# Tuning a nanobody against a cupin protein

The starting design is a 120-residue nanobody modelled against a cupin domain-containing protein from Eubacteriales.

Target sequence: MKLTRINKIIEKRFGGKGHLISDSILGTEQMSGGCRMYSEITLEKGCSLGIHKHEGETETYFIIEGKGLYYDNGESYNVAAGDVLFCDNGESHGMENNGDEKLKFIALILEK

Starting nanobody: QVQLVESGGGLVQAGGSLRLSCAASGFIDRRDAMAWFRRAPGKEREFVAYITSSGDFTEYTDSVKGRFTISRDHAKNTVSLQMNSLRPEDTAVYYCAKIGLPLNPDDDYWGQGTRVTVSA

The predicted pose of the binder on its target:
């Protein structure tokens, strides 16, 4: 079955700047097992996802386009397409598009 | 089904304090966060504060840092927002929210809101 892509806009998530575009690669009807979210996220220039903490779950970002500033448990570093970013249970992270192009990443949340 | 009921709003003079409360039903998931948002007249809804299910991690919008404190009471299944040093700019309808998925709004739940009016 070929799935239809549907975008949703989330404003100032966790106190971030601007908005993010969330595209649920898997919807609730296709979601199963310990997977809680499998989505493509777009941050336009100057937009960010605020710092947040995961409890009872993990989150992985796979960067597919663009560059960003990634917040990792109190530290920050630059990330780019091809990078894989893992936030373990009990850790915090955030993402800012401080570049000139769109930042796109695949986000996966698994129960722990 | 999650249900959220806010209380504690009202009219207060600038410099005063209010404590908002949010009673949550079905707040049993260790992964769900709680938040406060507000909508001022003629403005878009904005983030105010966020607290993890454990209570160990909080974040605030810059304009309320040092004045507002988010907290939770596990025994009462409530989340509170202590608002001190209130300003006319804090006038808004305040909404309690449950955030189920960080990057997907489909599992978010919202209360009906409680009105806060701060007079000069």
């Amino acid at each position: 079955m070929k799935l239809t892509r549907i975008n949703k806009i989330i404003e100032k998530r966790f106190g971030g700047k601007g908005h993010l575009i969330s595209d649920s690669i898997l919807g609730t009807e296709q979601m199963s097992g310990g997977c809680r979210m499998y989505s493509e996220i777009t941050l336009e220039k100057g937009c960010s996802l605020g710092i947040h903490k995961h409890e009872g779950e993990t989150e992985t970002y796979f960067i597919i386009e663009g560059k960003g500033l990634y917040y990792d448990n109190g530290e920050s570093y630059n990330v780019a397409a091809g990078d894989v970013l893992f936030c373990d249970n009990g850790e915090s992270h955030g993402m800012e598009n401080n570049g000139d192009e769109k930042l796109k990443f695949i986000a996966l949340i698994l129960e722990k | 089904q999650v249900q959220l009921v806010e209380s504690g709003g009202g009219l207060v003079q600038a410099g005063g304090s209010l404590r908002l409360s949010c009673a949550a039903s079905g707040f049993i998931d260790r992964r769900d966060a709680m938040a406060w948002f507000r909508r001022a007249p003629g403005k878009e809804r904005e983030f105010v504060a966020y607290i993890t299910s454990s209570g160990d991690f909080t974040e605030y919008t810059d304009s309320v840092k040092g004045r507002f404190t988010i907290s939770r009471d596990h025994a009462k299944n409530t989340v509170s927002l202590q608002m001190n040093s209130l300003r006319p700019e804090d006038t808004a309808v305040y909404y309690c929210a449950k955030i189920g998925l960080p990057l997907n709004p489909d599992d978010d739940y919202w209360g009906q809101g409680t009105r806060v009016t701060v007079s000069a």

Residues are numbered sequentially along each chain, not by an antibody scheme. The binder's CDR3 loop lays Leu101, Pro102 and Leu103 against a largely nonpolar surface that includes target Phe14, Met37 and Ile41, while its Asp106 and Asp108 pair with target Lys8 and Arg13. CDR2 sits against target His52, Lys53 and Glu55, and CDR1 reaches target Glu111 through Arg31.

All structures and binding effects here are computed, not measured. Each mutant is built on the baseline, the best design so far, and every substitution is in the binder.

## 1. Positions 53 and 57

With serine 53 changed to lysine and phenylalanine 57 to glutamine, does the nanobody hold on as well as before? No, it is predicted to hold on far less well.

In the baseline, the Ser53 backbone hydrogen-bonds to target Glu55, and Phe57 rests against target His52, Lys53 and Ser92. The mutant cannot be placed reliably, so its contacts are unknown and neither substitution can be singled out.

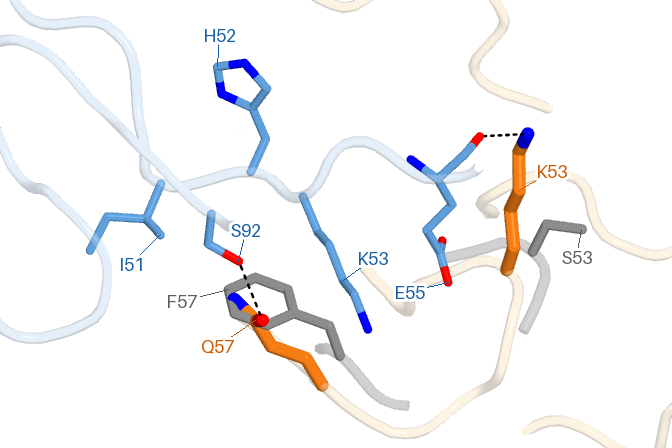
Serine 53 to lysine and phenylalanine 57 to glutamine, with old side chains gray, new ones orange, and target Ile51, His52, Lys53, Glu55 and Ser92 blue. Throughout, dashed lines are the polar contacts of just the one model drawn; the discussion ignores those that don't recur across predictions.

## 2. Positions 53 and 108

Is serine 53 to isoleucine, together with aspartate 108 to glycine, a favourable change? No, the prediction is strongly unfavourable.

Glycine cannot keep the salt bridge from Asp108 to target Arg13, and isoleucine adds bulk near target Glu55. Either could matter, but no dependable binding arrangement emerges to show which.

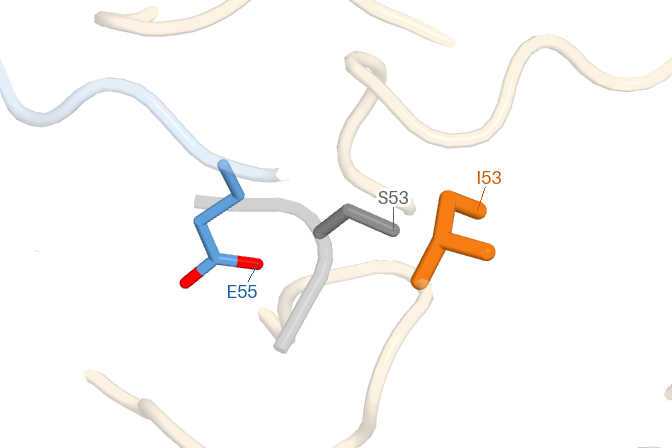
Serine 53 to isoleucine, beside target Glu55.

## 3. Positions 102 and 103

True or false: proline 102 to asparagine with leucine 103 to lysine would favour binding? False; the pair is predicted to weaken it.

Pro102 had a backbone hydrogen bond to target Arg13 and touched target Phe14, His52, His54 and Ile109; asparagine meets only target Met37. Lys103 trades contact with target Ile41 and Tyr61 for bonds to target His52 and Glu59. These polar gains apparently fail to repay the lost packing.

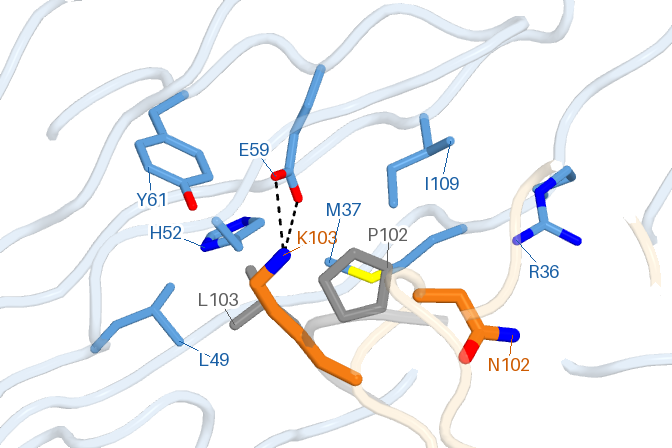
Proline 102 to asparagine and leucine 103 to lysine, near target Met37, His52, Glu59 and Ile109.

## 4. Position 106

Could aspartate 106 to lysine strengthen binding? No, it is expected to reduce it.

The salt bridge to target Lys8 disappears, and the new lysine hydrogen-bonds to target Thr28 instead. A negative side chain probably suits the neighbourhood of that target lysine better.

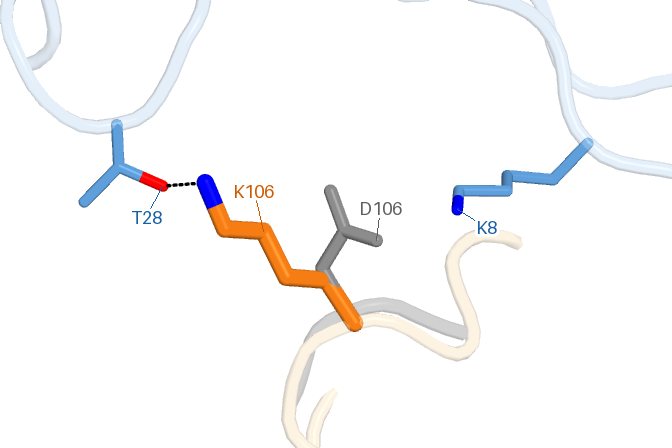
Aspartate 106 to lysine, with target Lys8 and Thr28.

## 5. Positions 31 and 104

Is binding gained or reduced with arginine 31 to aspartate and asparagine 104 to glutamine? Predicted binding is greatly reduced.

Arg31 bridged to target Glu111, whereas aspartate finds no lasting partner and binder Arg30 takes over the bridge. Gln104 keeps the hydrogen bond to target Ser24 and adds target Ser39 and Met37. Reversing a charge near target glutamates may be costly, but the two effects cannot be separated.

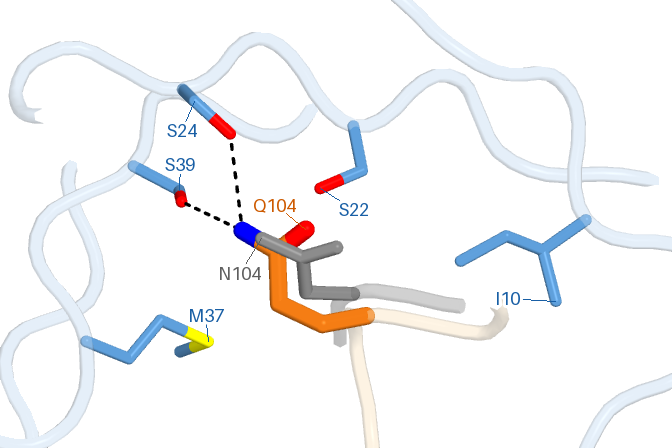
Asparagine 104 to glutamine, near target Ser24, Met37 and Ser39.

## 6. Position 103

Does the leucine 103 to alanine mutant hold the target as well as before? Yes, and in the model even better, so it becomes the baseline.

Alanine keeps the backbone hydrogen bond to target Ser22 and the packing against target Met37 and Ile41, while giving up target Leu49 and Tyr61. Lost contacts do not explain a gain; perhaps the smaller side chain lets the loop settle more comfortably.

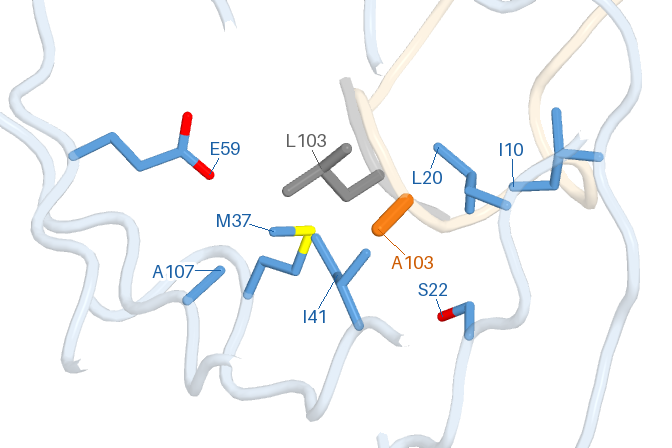
Leucine 103 to alanine, among target Leu20, Ser22, Met37 and Ile41.

## 7. Positions 102 and 108

Would you call proline 102 to histidine, with aspartate 108 to glutamate, favourable for binding? It is computed to be very unfavourable.

Pro102 nestled against target Phe14 and Ile109, and both original residues bonded to target Arg13. The mutant has no trustworthy placement. Losing proline's rigidity or lengthening the acid might each disturb the loop.

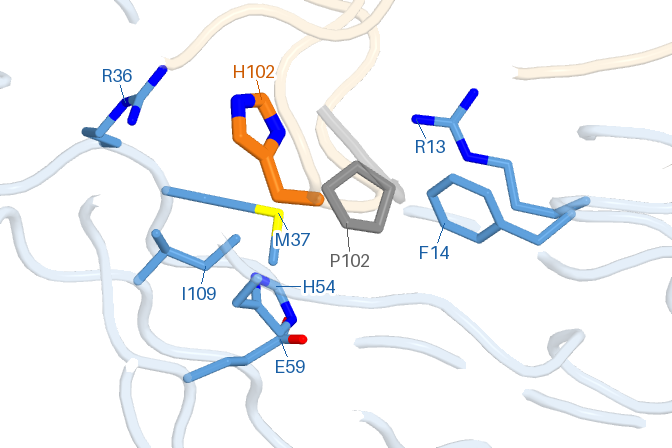
Proline 102 to histidine, near target Arg13, Phe14 and Ile109.

## 8. Positions 57 and 103

True or false: phenylalanine 57 to tyrosine plus alanine 103 to leucine would improve on the baseline? False; modelled binding is weaker.

Tyr57 keeps target Lys53 and Ser92 but loses target Ile51 and His52. Leu103 again reaches target Leu49 and Tyr61, and now Leu20. Since leucine already fared worse than alanine here, its return plausibly contributes.

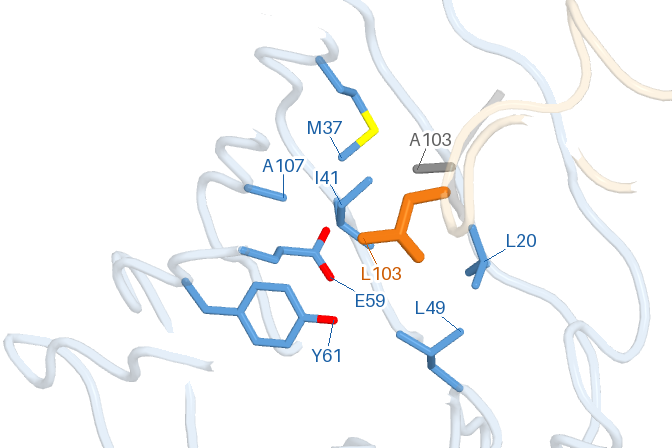
Alanine 103 to leucine, among target Leu20, Met37, Ile41, Leu49 and Tyr61.

## 9. Positions 57 and 99

Could phenylalanine 57 to tyrosine with isoleucine 99 to leucine boost binding? Yes, a boost is predicted, and both substitutions join the baseline.

Tyr57 now touches only target Ile51, while Leu99 meets target Phe14 as isoleucine did. Nearby, binder Tyr50 leaves target His52 and gains a hydrogen bond to the backbone of target Ile51. That rearrangement may help, though neither substitution earns the credit alone.

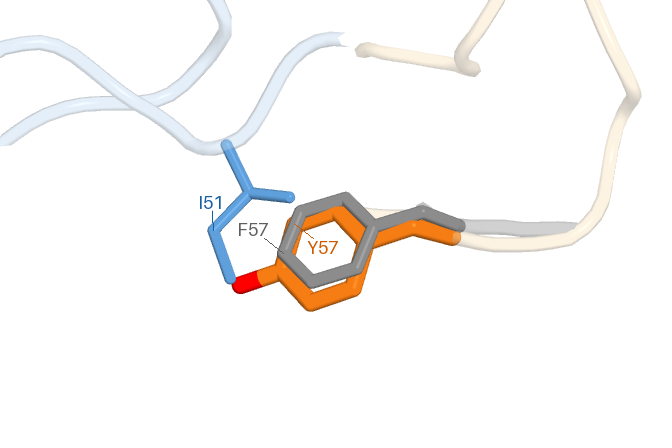
Phenylalanine 57 to tyrosine beside target Ile51, with the old binder laid onto the new pose.

## 10. Position 52

Does binding rise or fall with threonine 52 to aspartate? It rises in the prediction, and Asp52 is carried forward.

Threonine only grazed target Ile51 and His52, and aspartate merely brushes target Ile51, Lys53 and Ser92. Elsewhere, binder Arg30 gains a salt bridge to target Glu57 and lies against target Arg36 despite their like charges. The benefit may be indirect, or reflect attraction to target Lys53.

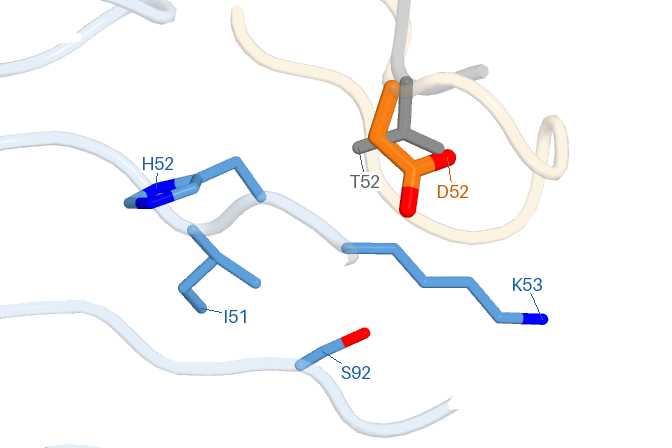
Threonine 52 to aspartate, near target Ile51, His52, Lys53 and Ser92.

## 11. Position 105

After proline 105 to glutamate, does the nanobody hold on as well? Yes, about as well by computation, and the baseline keeps proline.

Glutamate retains contact with target Ile10 but loses target Lys8, while binder Asn104 gains a backbone hydrogen bond to target Arg13. The changes may roughly cancel.

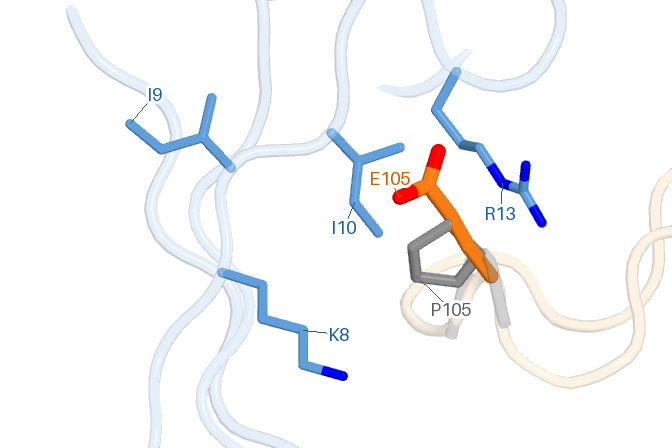
Proline 105 to glutamate, with target Lys8, Ile10 and Arg13.

## 12. Position 50

Is tyrosine 50 to isoleucine a favourable substitution? No, it is predicted to be highly unfavourable.

Isoleucine still touches target Phe14, but loses target Gly15 and has no hydroxyl for the backbone of target Ile51. Binder Arg30 also loses its bridge to target Glu57. Nonpolar character alone seems insufficient here.

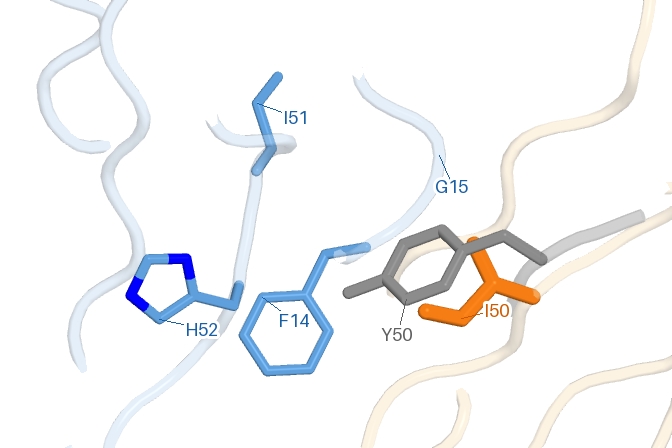
Tyrosine 50 to isoleucine, near target Phe14, Gly15 and Ile51.

## 13. Position 108

True or false: aspartate 108 to tryptophan would favour binding? False; computed binding is far weaker.

The salt bridge to target Arg13 gives way to contact with target Ile10, and the nanobody shifts on the target. This suggests that the charge pair helps position the binder in a way a large neutral ring cannot.

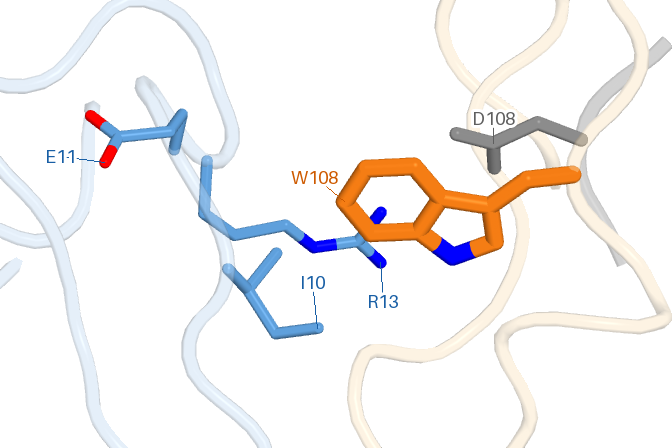
Aspartate 108 to tryptophan, with target Ile10, Glu11 and Arg13.

## 14. Position 50

Could tyrosine 50 to aspartate tighten binding? No, it is expected to loosen it greatly.

Aspartate touches target Phe14 and hydrogen-bonds to the backbone of target Gly15, but the link to target Ile51 is gone. Binder Arg30 again parts from target Glu57. Tyrosine probably offers a combination of reach, ring and hydroxyl that both replacements lack.

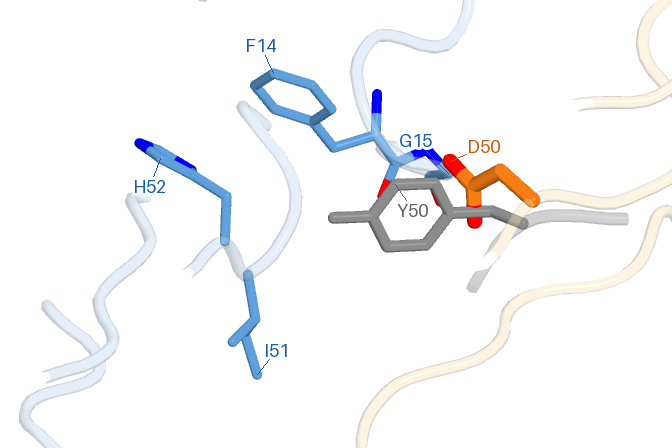
Tyrosine 50 to aspartate, near target Phe14, Gly15 and Ile51.

## 15. Position 103

Is binding gained or reduced with alanine 103 to arginine? It is sharply reduced in the model.

Arginine keeps the backbone bond to target Ser22 and contact with target Met37, but loses target Ile41. Next door, binder Pro102 loses its hydrogen bond to target Arg13. A long, charged side chain likely fits this mostly nonpolar spot poorly.

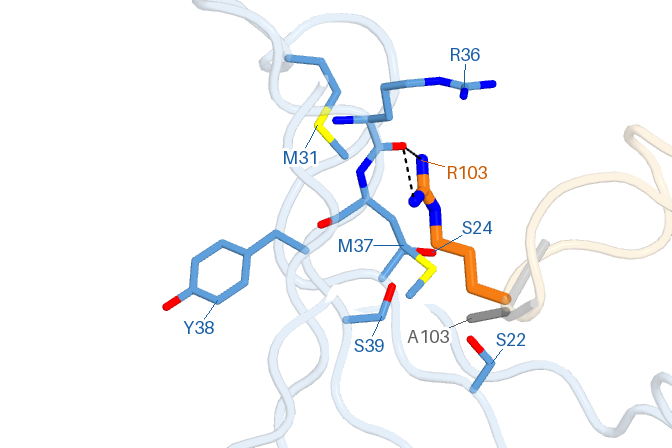
Alanine 103 to arginine, near target Ser22, Ser24, Met37 and Ser39.

## 16. Position 101

Does the leucine 101 to proline mutant hold on as well as the baseline? Yes, its predicted hold is about equal, and leucine stays.

Proline preserves both the backbone hydrogen bond to target Arg13 and the packing against target Arg36 and Met37, so either nonpolar residue appears adequate.

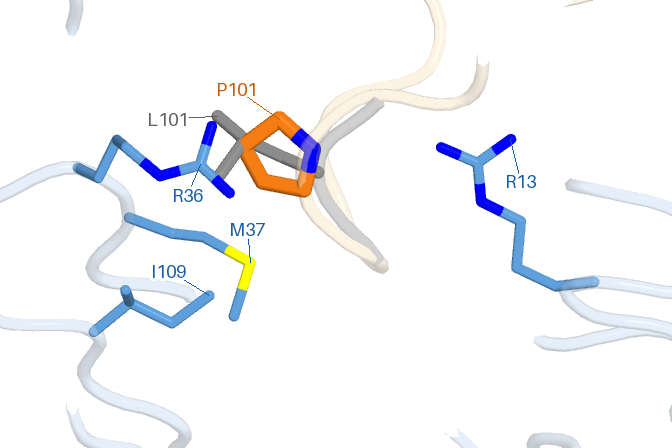
Leucine 101 to proline, with target Arg13, Arg36, Met37 and Ile109.

## What this target wants

The best design is mutant 10, predicted to bind far better than the start and modelled with a confident interface. It carries threonine 52 to aspartate, phenylalanine 57 to tyrosine, isoleucine 99 to leucine and leucine 103 to alanine.

Final sequence: QVQLVESGGGLVQAGGSLRLSCAASGFIDRRDAMAWFRRAPGKEREFVAYIDSSGDYTEYTDSVKGRFTISRDHAKNTVSLQMNSLRPEDTAVYYCAKLGLPANPDDDYWGQGTRVTVSA

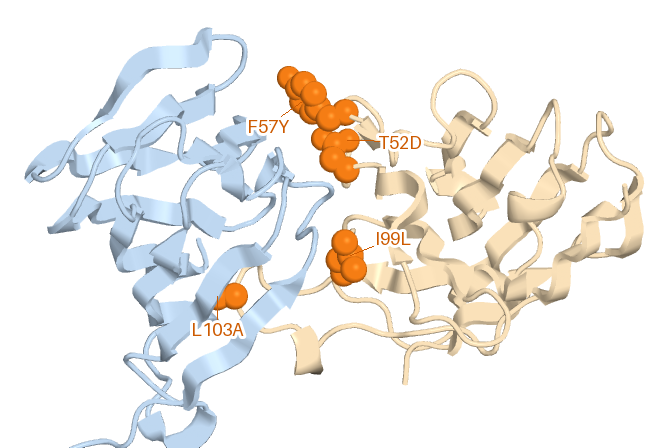
The whole final complex, with the target pale blue, the binder pale orange and side chains that differ from the start as orange spheres.

The predictions favour a compact, nonpolar CDR3 tip with backbone hydrogen bonds to target Arg13 and Ser22. That means leucine or proline at 101, proline at 102 (replaced only alongside other substitutions), and a small alanine at 103 against target Met37 and Ile41. Beyond the tip, they favour aspartates at 106 and 108 to pair with target Lys8 and Arg13, while 105 accepts proline or glutamate.

In CDR2, they favour Tyr50 spanning target Phe14, Gly15 and Ile51, with aspartate at 52 on the fringe. Binder Tyr57 and Leu99 are supported as a pair, resting on target Ile51 and Phe14 respectively. In CDR1, Arg30 supplies a positive partner for target Glu57 and Glu111.

The models argue against long or charged side chains at 103, shorter replacements for Tyr50, and removing the negative charge at 106 or 108. Position 53 also deserves caution, though it was never changed alone. Extra contacts are no guarantee: at 103, alanine touches less of the target than leucine and is still predicted to bind better.